A nanobody against a RidA family protein

The surface that this nanobody covered on its target, a RidA family protein from Parvibaculaceae, was built mostly from loops and helices. It mixed phenylalanine, leucine and isoleucine side chains with polar and charged ones.

The target sequence was: MAREKDCRHFFGDTEKAIGFSQVVKAGNVLYVSGVLAVDENLQVVGEGDMTAQVAQVYANLGRILSANGASFQDVVKETVFATDLAALAGALAPRKAAFDADGAYVPASTMVQITGLFLPGAMIEVEMIAHLEG

The starting nanobody was: EVQLVESGGGLVQPGGSLRLSCTTSTSLNNFALLGWYRQAPGKQRELVASIFGRSFEVYADSMKGRFTISRDNARNTVFLEMNNLTTEDTAVYYCNAGRLTDSWTSVQYWGQGTQVTVSS

A model of the two together, with the target as the first chain:
Amino acid sequence: MAREKDCRHFFGDTEKAIGFSQVVKAGNVLYVSGVLAVDENLQVVGEGDMTAQVAQVYANLGRILSANGASFQDVVKETVFATDLAALAGALAPRKAAFDADGAYVPASTMVQITGLFLPGAMIEVEMIAHLEG
Amino acid sequence: EVQLVESGGGLVQPGGSLRLSCTTSTSLNNFALLGWYRQAPGKQRELVASIFGRSFEVYADSMKGRFTISRDNARNTVFLEMNNLTTEDTAVYYCNAGRLTDSWTSVQYWGQGTQVTVSS
Repeated sequence: MAREKDCRHFFGDTEKAIGFSQVVKAGNVLYVSGVLAVDENLQVVGEGDMTAQVAQVYANLGRILSANGASFQDVVKETVFATDLAALAGALAPRKAAFDADGAYVPASTMVQITGLFLPGAMIEVEMIAHLEG
Repeated sequence: EVQLVESGGGLVQPGGSLRLSCTTSTSLNNFALLGWYRQAPGKQRELVASIFGRSFEVYADSMKGRFTISRDNARNTVFLEMNNLTTEDTAVYYCNAGRLTDSWTSVQYWGQGTQVTVSS
């Protein structure tokens, strides 16, 4: 049986030409592409400041989840990519605050160190899987 | 109010080159996306090239290698350099800019267009 999927973008044509969807909904599951610490002009914020970047990434994730009918309560899995895992370990308070604000239990979580991210100055990227209530 | 003004279109012979310019009324850094689309008679508007973020250049497959997008932040100007033009490149070319609102919905802006005609 072929799986129906709903591929969502912010701008459409440019993201399609790059080759990604911002969010894919398949059934009641949302697959959220990795989110970087960027503002609304896609400019990296908080360079050199992992706590600021964690705060920005989770604020961005909250906006994306909300726009797709979800909240942090629906998130079952996250994967966190960081350029400096020791810095990340000391910077997780904004992540906990984001989940606490929605009254959410923390999800299954993977946190790993990598050599670099797509945009210069980005230190963290987070992707998520959310399950919508039927 | 954001304004985009294109220039540089015109008539050119096959194999020729043109450089299109788009001047914005505000800093280019106020946009998440800057680009060029085109619309040939009887066809839908299609992406030609885009700058995503500050510097990530994106090209439609058919334009890759022939067209180059660039930006000059000091002059608030986006360029499209078009080389080795063919009659199939005849279209109205539109400047495009985009940003996200505070709620992360997209807003896009369009110029009025500049005609490029490639013929013998």

All structures and effects on binding were computed rather than measured, and they may be mistaken. Each mutant was made from the best design so far, the baseline, and compared with it. Nanobody numbering ran sequentially along the chain, and residues below are the nanobody's unless assigned to the target.

The first mutant combined p.Arg54Gln and p.Arg99Lys. Arg54 in CDR2 hydrogen-bonded to target Gln43, while Arg99 in CDR3 only grazed target Phe11, Glu40 and Asn41. The prediction hardly moved, and the baseline stayed. Gln54 kept the hydrogen bond, suggesting that this contact needed no positive charge.

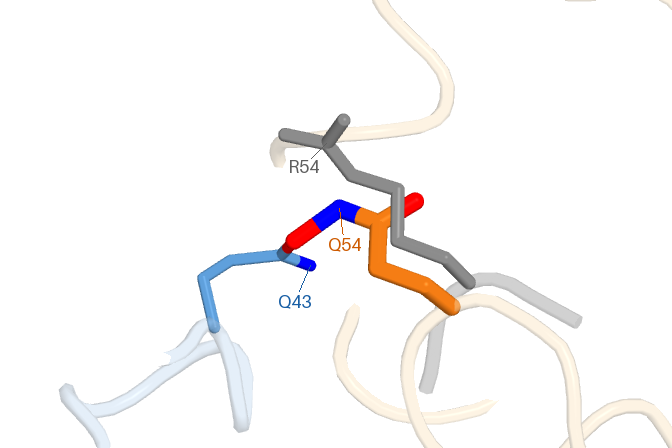
The p.Arg54Gln mutation beside target Gln43, with the old side chain gray, the new one orange and the target blue. Each close-up shows one of several predicted models, with close polar atoms joined by dashes; the text follows the consensus of the predictions, so the two can differ.

Next came p.Ser50Leu with p.Ser106Trp. Ser50 in CDR2 hydrogen-bonded to target Thr14, and Ser106 in CDR3 to the backbone of target Phe10. This mutant came out far behind in the prediction. It could not be placed reliably on the target, perhaps because one or both bulky replacements overfilled the space left by a serine.

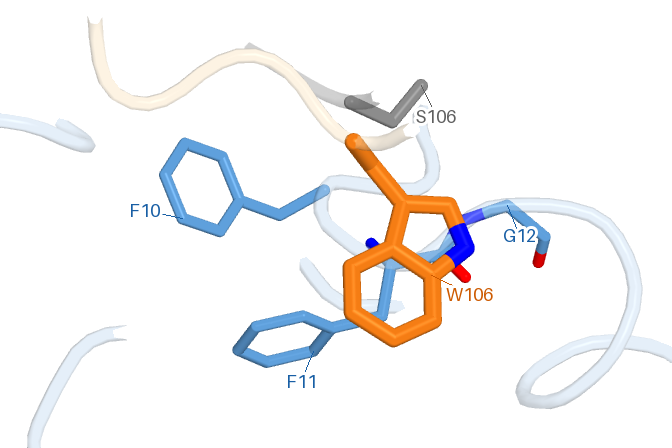
The p.Ser106Trp mutation with target Phe10, Phe11 and Gly12.

In CDR1, p.Ala32Tyr was paired with p.Leu33Met. Ala32 nestled among target Phe11, Asn41 and Leu42, and Leu33 lay against target Phe11 and Thr14. The predicted effect was strongly negative. No trustworthy binding arrangement emerged. Crowding by the tyrosine ring was plausible, though methionine could have contributed.

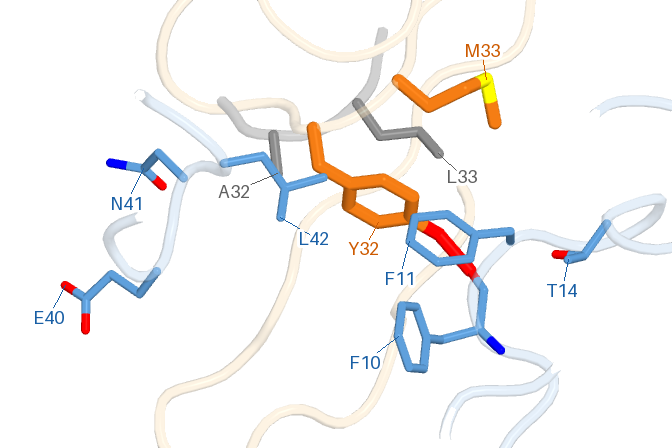
Mutations p.Ala32Tyr and p.Leu33Met with target Phe11, Thr14, Asn41 and Leu42.

On its own, p.Leu33Val shortened the side chain facing target Phe11 and Thr14. Predicted binding was about the same, so the mutation was set aside. Valine reached both partners, apparently doing the same job with less bulk.

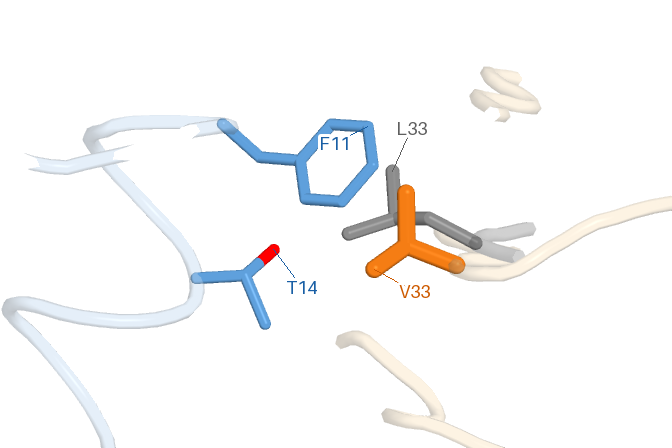
The p.Leu33Val mutation with target Phe11 and Thr14.

With p.Phe56Trp, a CDR2 ring resting on target Ile18 and Phe118 was enlarged. The mutant came out level in the prediction and was not kept. Tryptophan met the same residues, so its extra surface probably found little to do.

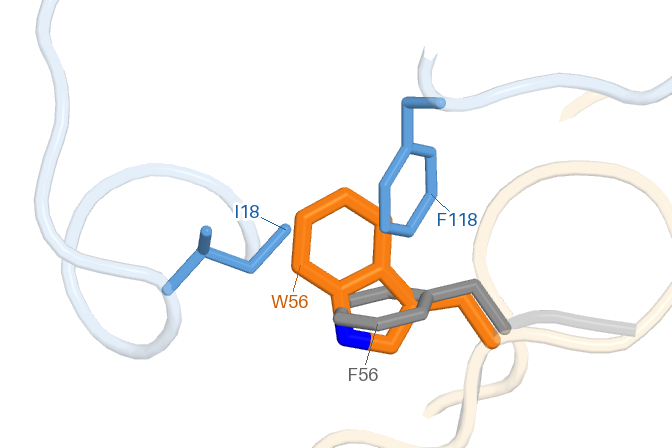
The p.Phe56Trp mutation with target Ile18 and Phe118.

Another mutant joined p.Gly53Ala in CDR2 to p.Gln108Glu in CDR3. Gly53 scarcely reached target Leu42 and Gln43, while Gln108 leaned on target Phe11. The pair was predicted to strengthen binding and became the baseline. Ala53 now met target Leu42 and Leu119, whereas Glu108 only brushed target Phe11. A methyl group filling a hydrophobic gap was a likely explanation, although this mutant did not separate the two mutations.

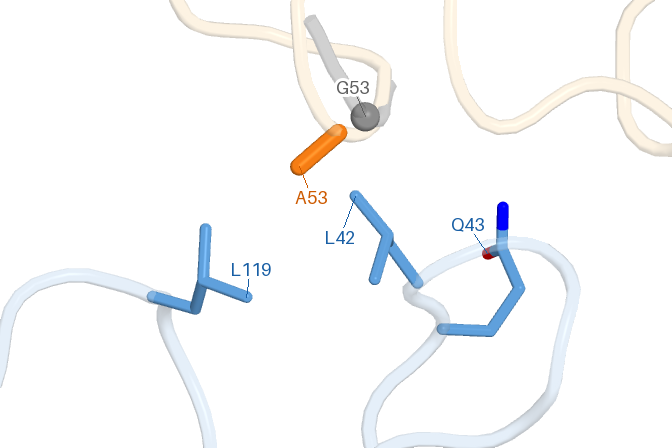
The p.Gly53Ala mutation with target Leu42, Gln43 and Leu119.

Then p.Ser106Ala removed the hydroxyl that bonded to the backbone of target Phe10, beside target Phe11. The predicted effect was neutral, and serine stayed. Alanine touched both phenylalanines, so nonpolar contact may have made up for the missing hydrogen bond.

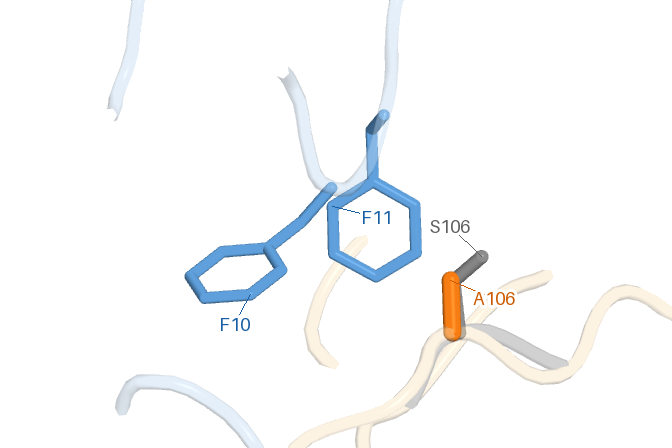
The p.Ser106Ala mutation with target Phe10 and Phe11.

The following mutant carried p.Ala32Tyr and p.Val58Ile. Ala32 sat against target Phe11, Asn41 and Leu42, and Val58 in CDR2 against the target helix at Thr14, Ala17 and Ile18. Binding was predicted to weaken greatly. Again there was no dependable model of the complex. Tyr32, shared with the earlier CDR1 pair, was the likelier cause, but it was never tested alone.

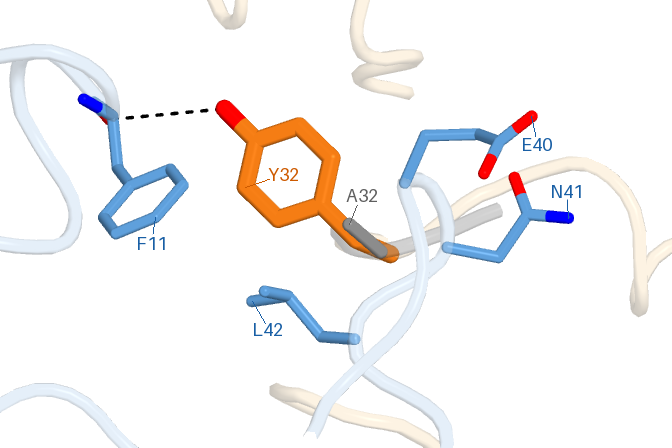
The p.Ala32Tyr mutation with target Phe11, Glu40, Asn41 and Leu42.

Mutations p.Phe52Leu and p.Leu100Glu came together. Phe52 in CDR2 covered target Thr14, Ile18 and Leu42. Leu100 in CDR3 touched target Phe10, Phe11 and Glu40, sharing a backbone hydrogen bond with the last. The mutant fell behind in the prediction. Both replacements kept those partners, but Arg54 lost its bond to target Gln43, and Trp104 exchanged target Asn60 and Arg63 for target Ala67. Losing the aromatic ring, or placing a carboxylate near target Glu40, could have been costly.

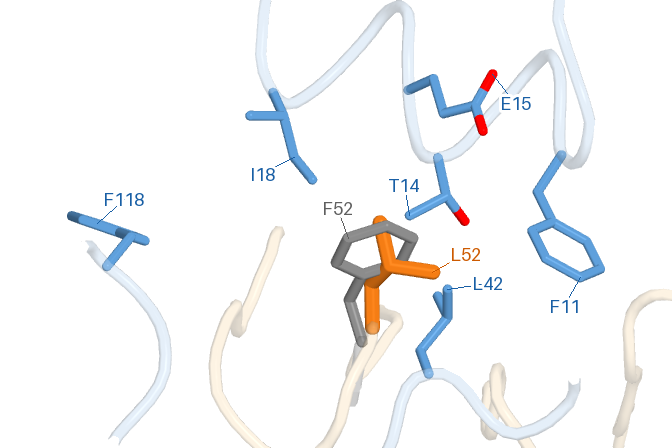
The p.Phe52Leu mutation with target Phe11, Thr14, Ile18 and Leu42.

The p.Leu33Val mutation returned, now alongside Ala53 and Glu108, with the leucine still touching target Phe11 and Thr14. This time it came out ahead in the prediction and joined the baseline. Valine retained only target Phe11, so the contacts did not explain the gain. Its value apparently depended on the surrounding sequence.

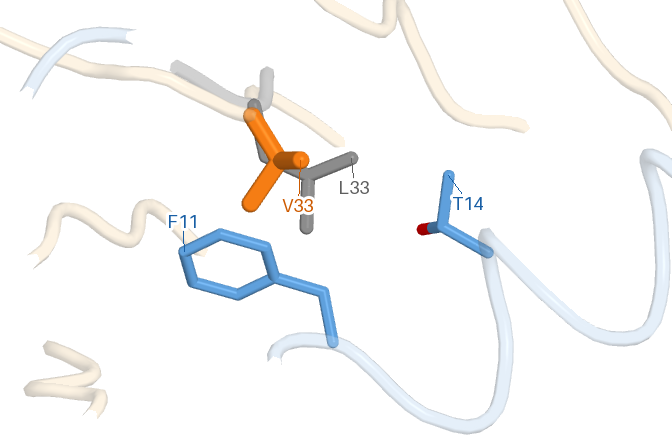
The p.Leu33Val mutation beside target Phe11 and Thr14.

Next were p.Phe52Met and p.Leu100Phe. Phe52 now contacted target Thr14, Ile18, Leu42 and Phe118, and Leu100 still met target Phe10, Phe11 and Glu40. A large loss of binding was predicted. Met52 gained target Glu15 but lost target Phe118, while Phe100 added target Leu42. Elsewhere, Phe56 left target Ile18, and the Asp102 backbone lost its bond to target Arg63. The altered shapes may have disturbed their neighbors' fit.

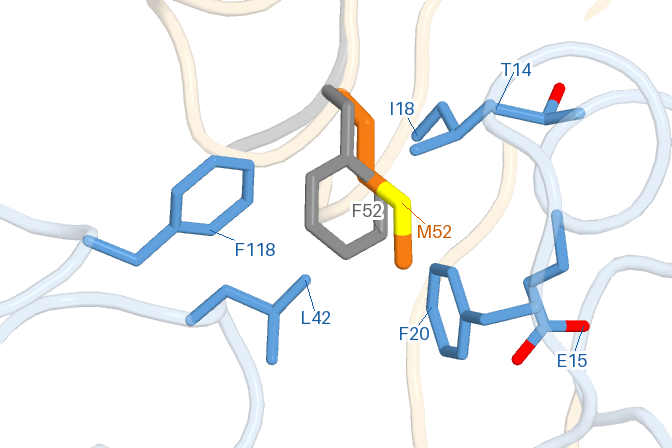
The p.Phe52Met mutation with target Thr14, Glu15, Ile18, Leu42 and Phe118.

In CDR3, p.Ser103Arg replaced a serine that only skimmed target Arg63. The prediction was essentially unchanged, and the baseline stood. The new arginine made no lasting contact with the target and probably faced solvent.

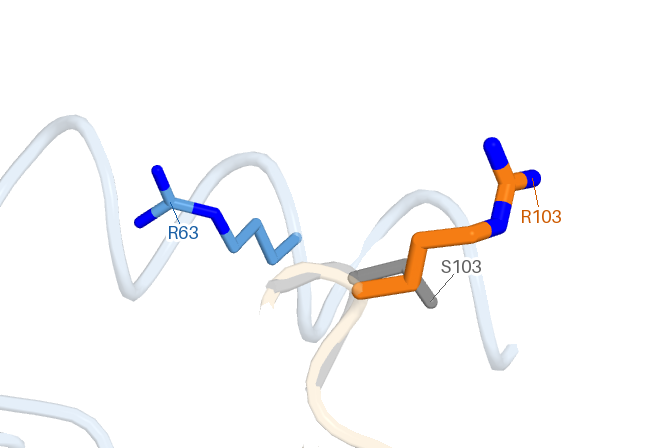
The p.Ser103Arg mutation with target Arg63.

The pair p.Ala32Val and p.Ser106Leu changed two neighbors of target Phe11. Ala32 also touched target Asn41 and Leu42, and Ser106 bonded to the backbone of target Phe10. In the prediction, this mutant trailed by a wide margin. Its position on the target was uncertain, suggesting that at least one site lacked room for a branched side chain.

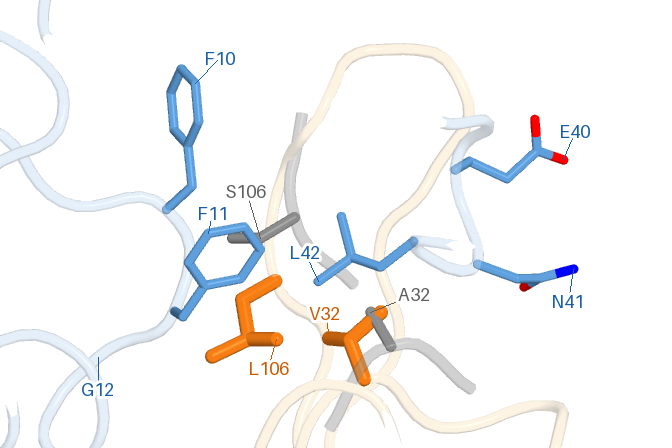
Mutations p.Ala32Val and p.Ser106Leu with target Phe10, Phe11, Asn41 and Leu42.

Within CDR2, p.Phe52Tyr accompanied p.Arg54Gln. Phe52 lay on target Thr14, Ile18, Leu42 and Phe118, and Arg54 bonded to target Gln43. The predicted effect was positive, and both entered the baseline. Tyr52 kept the ring's partners and added target Phe20. Gln54 hydrogen-bonded to the backbone of target Asn41, and Arg99 gained a bond to that residue too. Since Gln54 had appeared in a neutral pair, tyrosine's longer reach was a tempting explanation, but either mutation could have mattered.

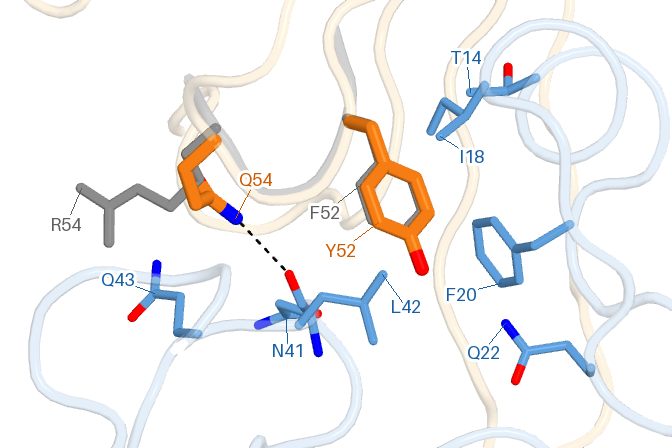
Mutations p.Phe52Tyr and p.Arg54Gln with target Ile18, Phe20, Asn41, Leu42 and Gln43.

The reversion p.Glu108Gln removed a charge in faint contact with target Phe11. It made little predicted difference, so Glu108 remained. Glutamine's contact was just as faint, and Tyr37 lost its hydrogen bond to target Asp13. This indifference pointed to Ala53 as the source of the earlier gain, though the background had since changed.

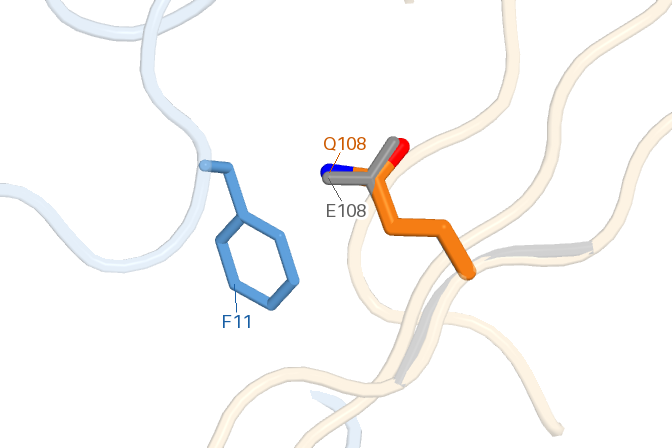
The p.Glu108Gln mutation with target Phe11.

Then came p.Asn30Gln and p.Ala53Leu. Asn30 in CDR1 hardly reached target Asn41, while Ala53 sat against target Leu42 and Leu119. Together they were predicted to weaken binding sharply. Leu53 added target Phe118, but Tyr52 lost target Leu42 and Phe118, and Ala32 lost target Asn41. The leucine may have displaced the neighboring ring.

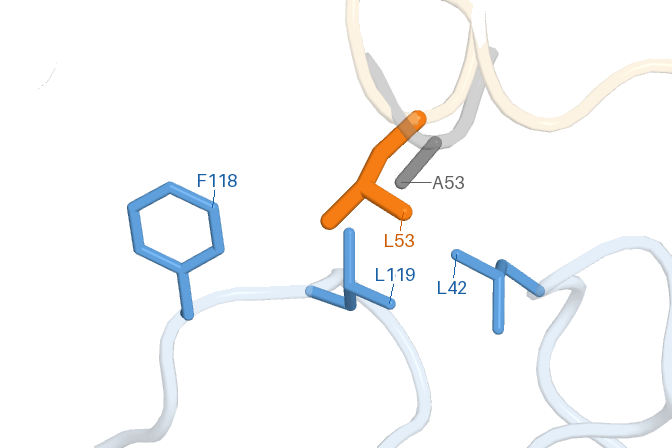
The p.Ala53Leu mutation with target Leu42, Phe118 and Leu119.

Another mutant combined p.Ala32Phe and p.Arg99Asn. Ala32 touched target Phe11, Asn41 and Leu42, and Arg99 hydrogen-bonded to target Asn41. The prediction put it far behind the baseline. Phe32 added target Glu40 and Asn99 kept the bond, but Gln54 no longer rested on target Gln43. These modest shifts did not explain so large a drop, though crowding would fit every mutant that enlarged position 32.

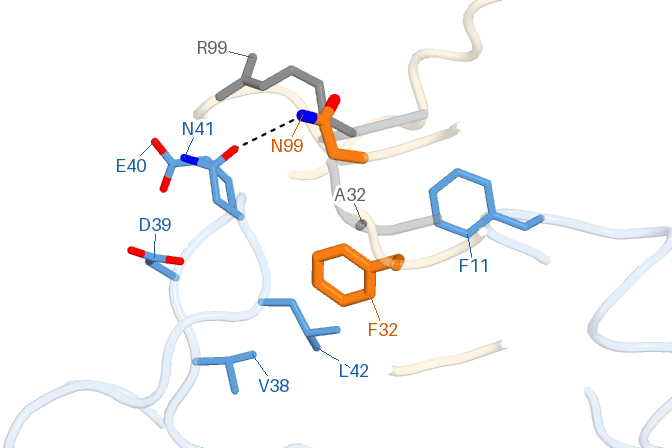
Mutations p.Ala32Phe and p.Arg99Asn with target Phe11, Glu40, Asn41 and Leu42.

The best design therefore carried p.Leu33Val, p.Phe52Tyr, p.Gly53Ala, p.Arg54Gln and p.Gln108Glu. It came out far ahead of the start in the prediction, with a confidently modelled interface.

Its sequence was: EVQLVESGGGLVQPGGSLRLSCTTSTSLNNFAVLGWYRQAPGKQRELVASIYAQSFEVYADSMKGRFTISRDNARNTVFLEMNNLTTEDTAVYYCNAGRLTDSWTSVEYWGQGTQVTVSS

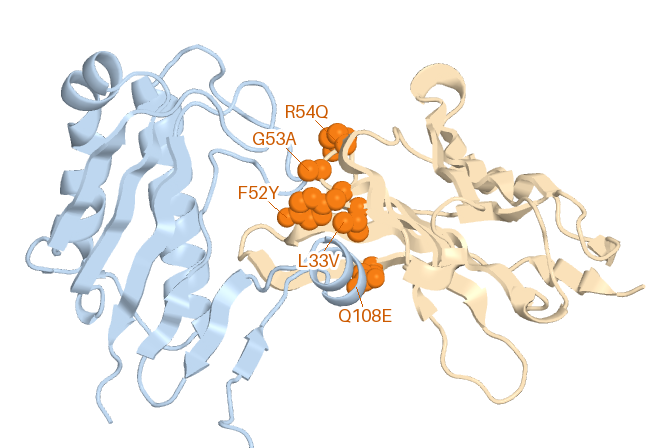
The whole final complex, with the target pale blue, the nanobody pale orange and side chains that differ from the start as orange spheres.

For this target, the predictions favored closely fitted hydrophobic side chains. Ala32, Val33 and Leu100 gathered around target Phe11. An aromatic ring at 52 spanned target Ile18, Phe20, Leu42 and Phe118, with a small alanine at 53 against target Leu42 and Leu119, and Phe56 and Val58 also covering target Ile18. Polar side chains at 54 and 99 bonded to target Asn41. Tyr37 and Ser50 bonded to target Asp13 and Thr14, and Trp104 lay against target Phe10, Arg63 and Ile64, although none of these three was varied alone.

The predictions tolerated alanine at 106 and the substitutions tried at 56, 103 and 108. They disfavored mutants that went beyond alanine at 32 or 53, put bulk at 50 or 106, or removed the ring at 52 while replacing Leu100. All of those warnings came from paired mutations, and the most consistent was to keep position 32 small.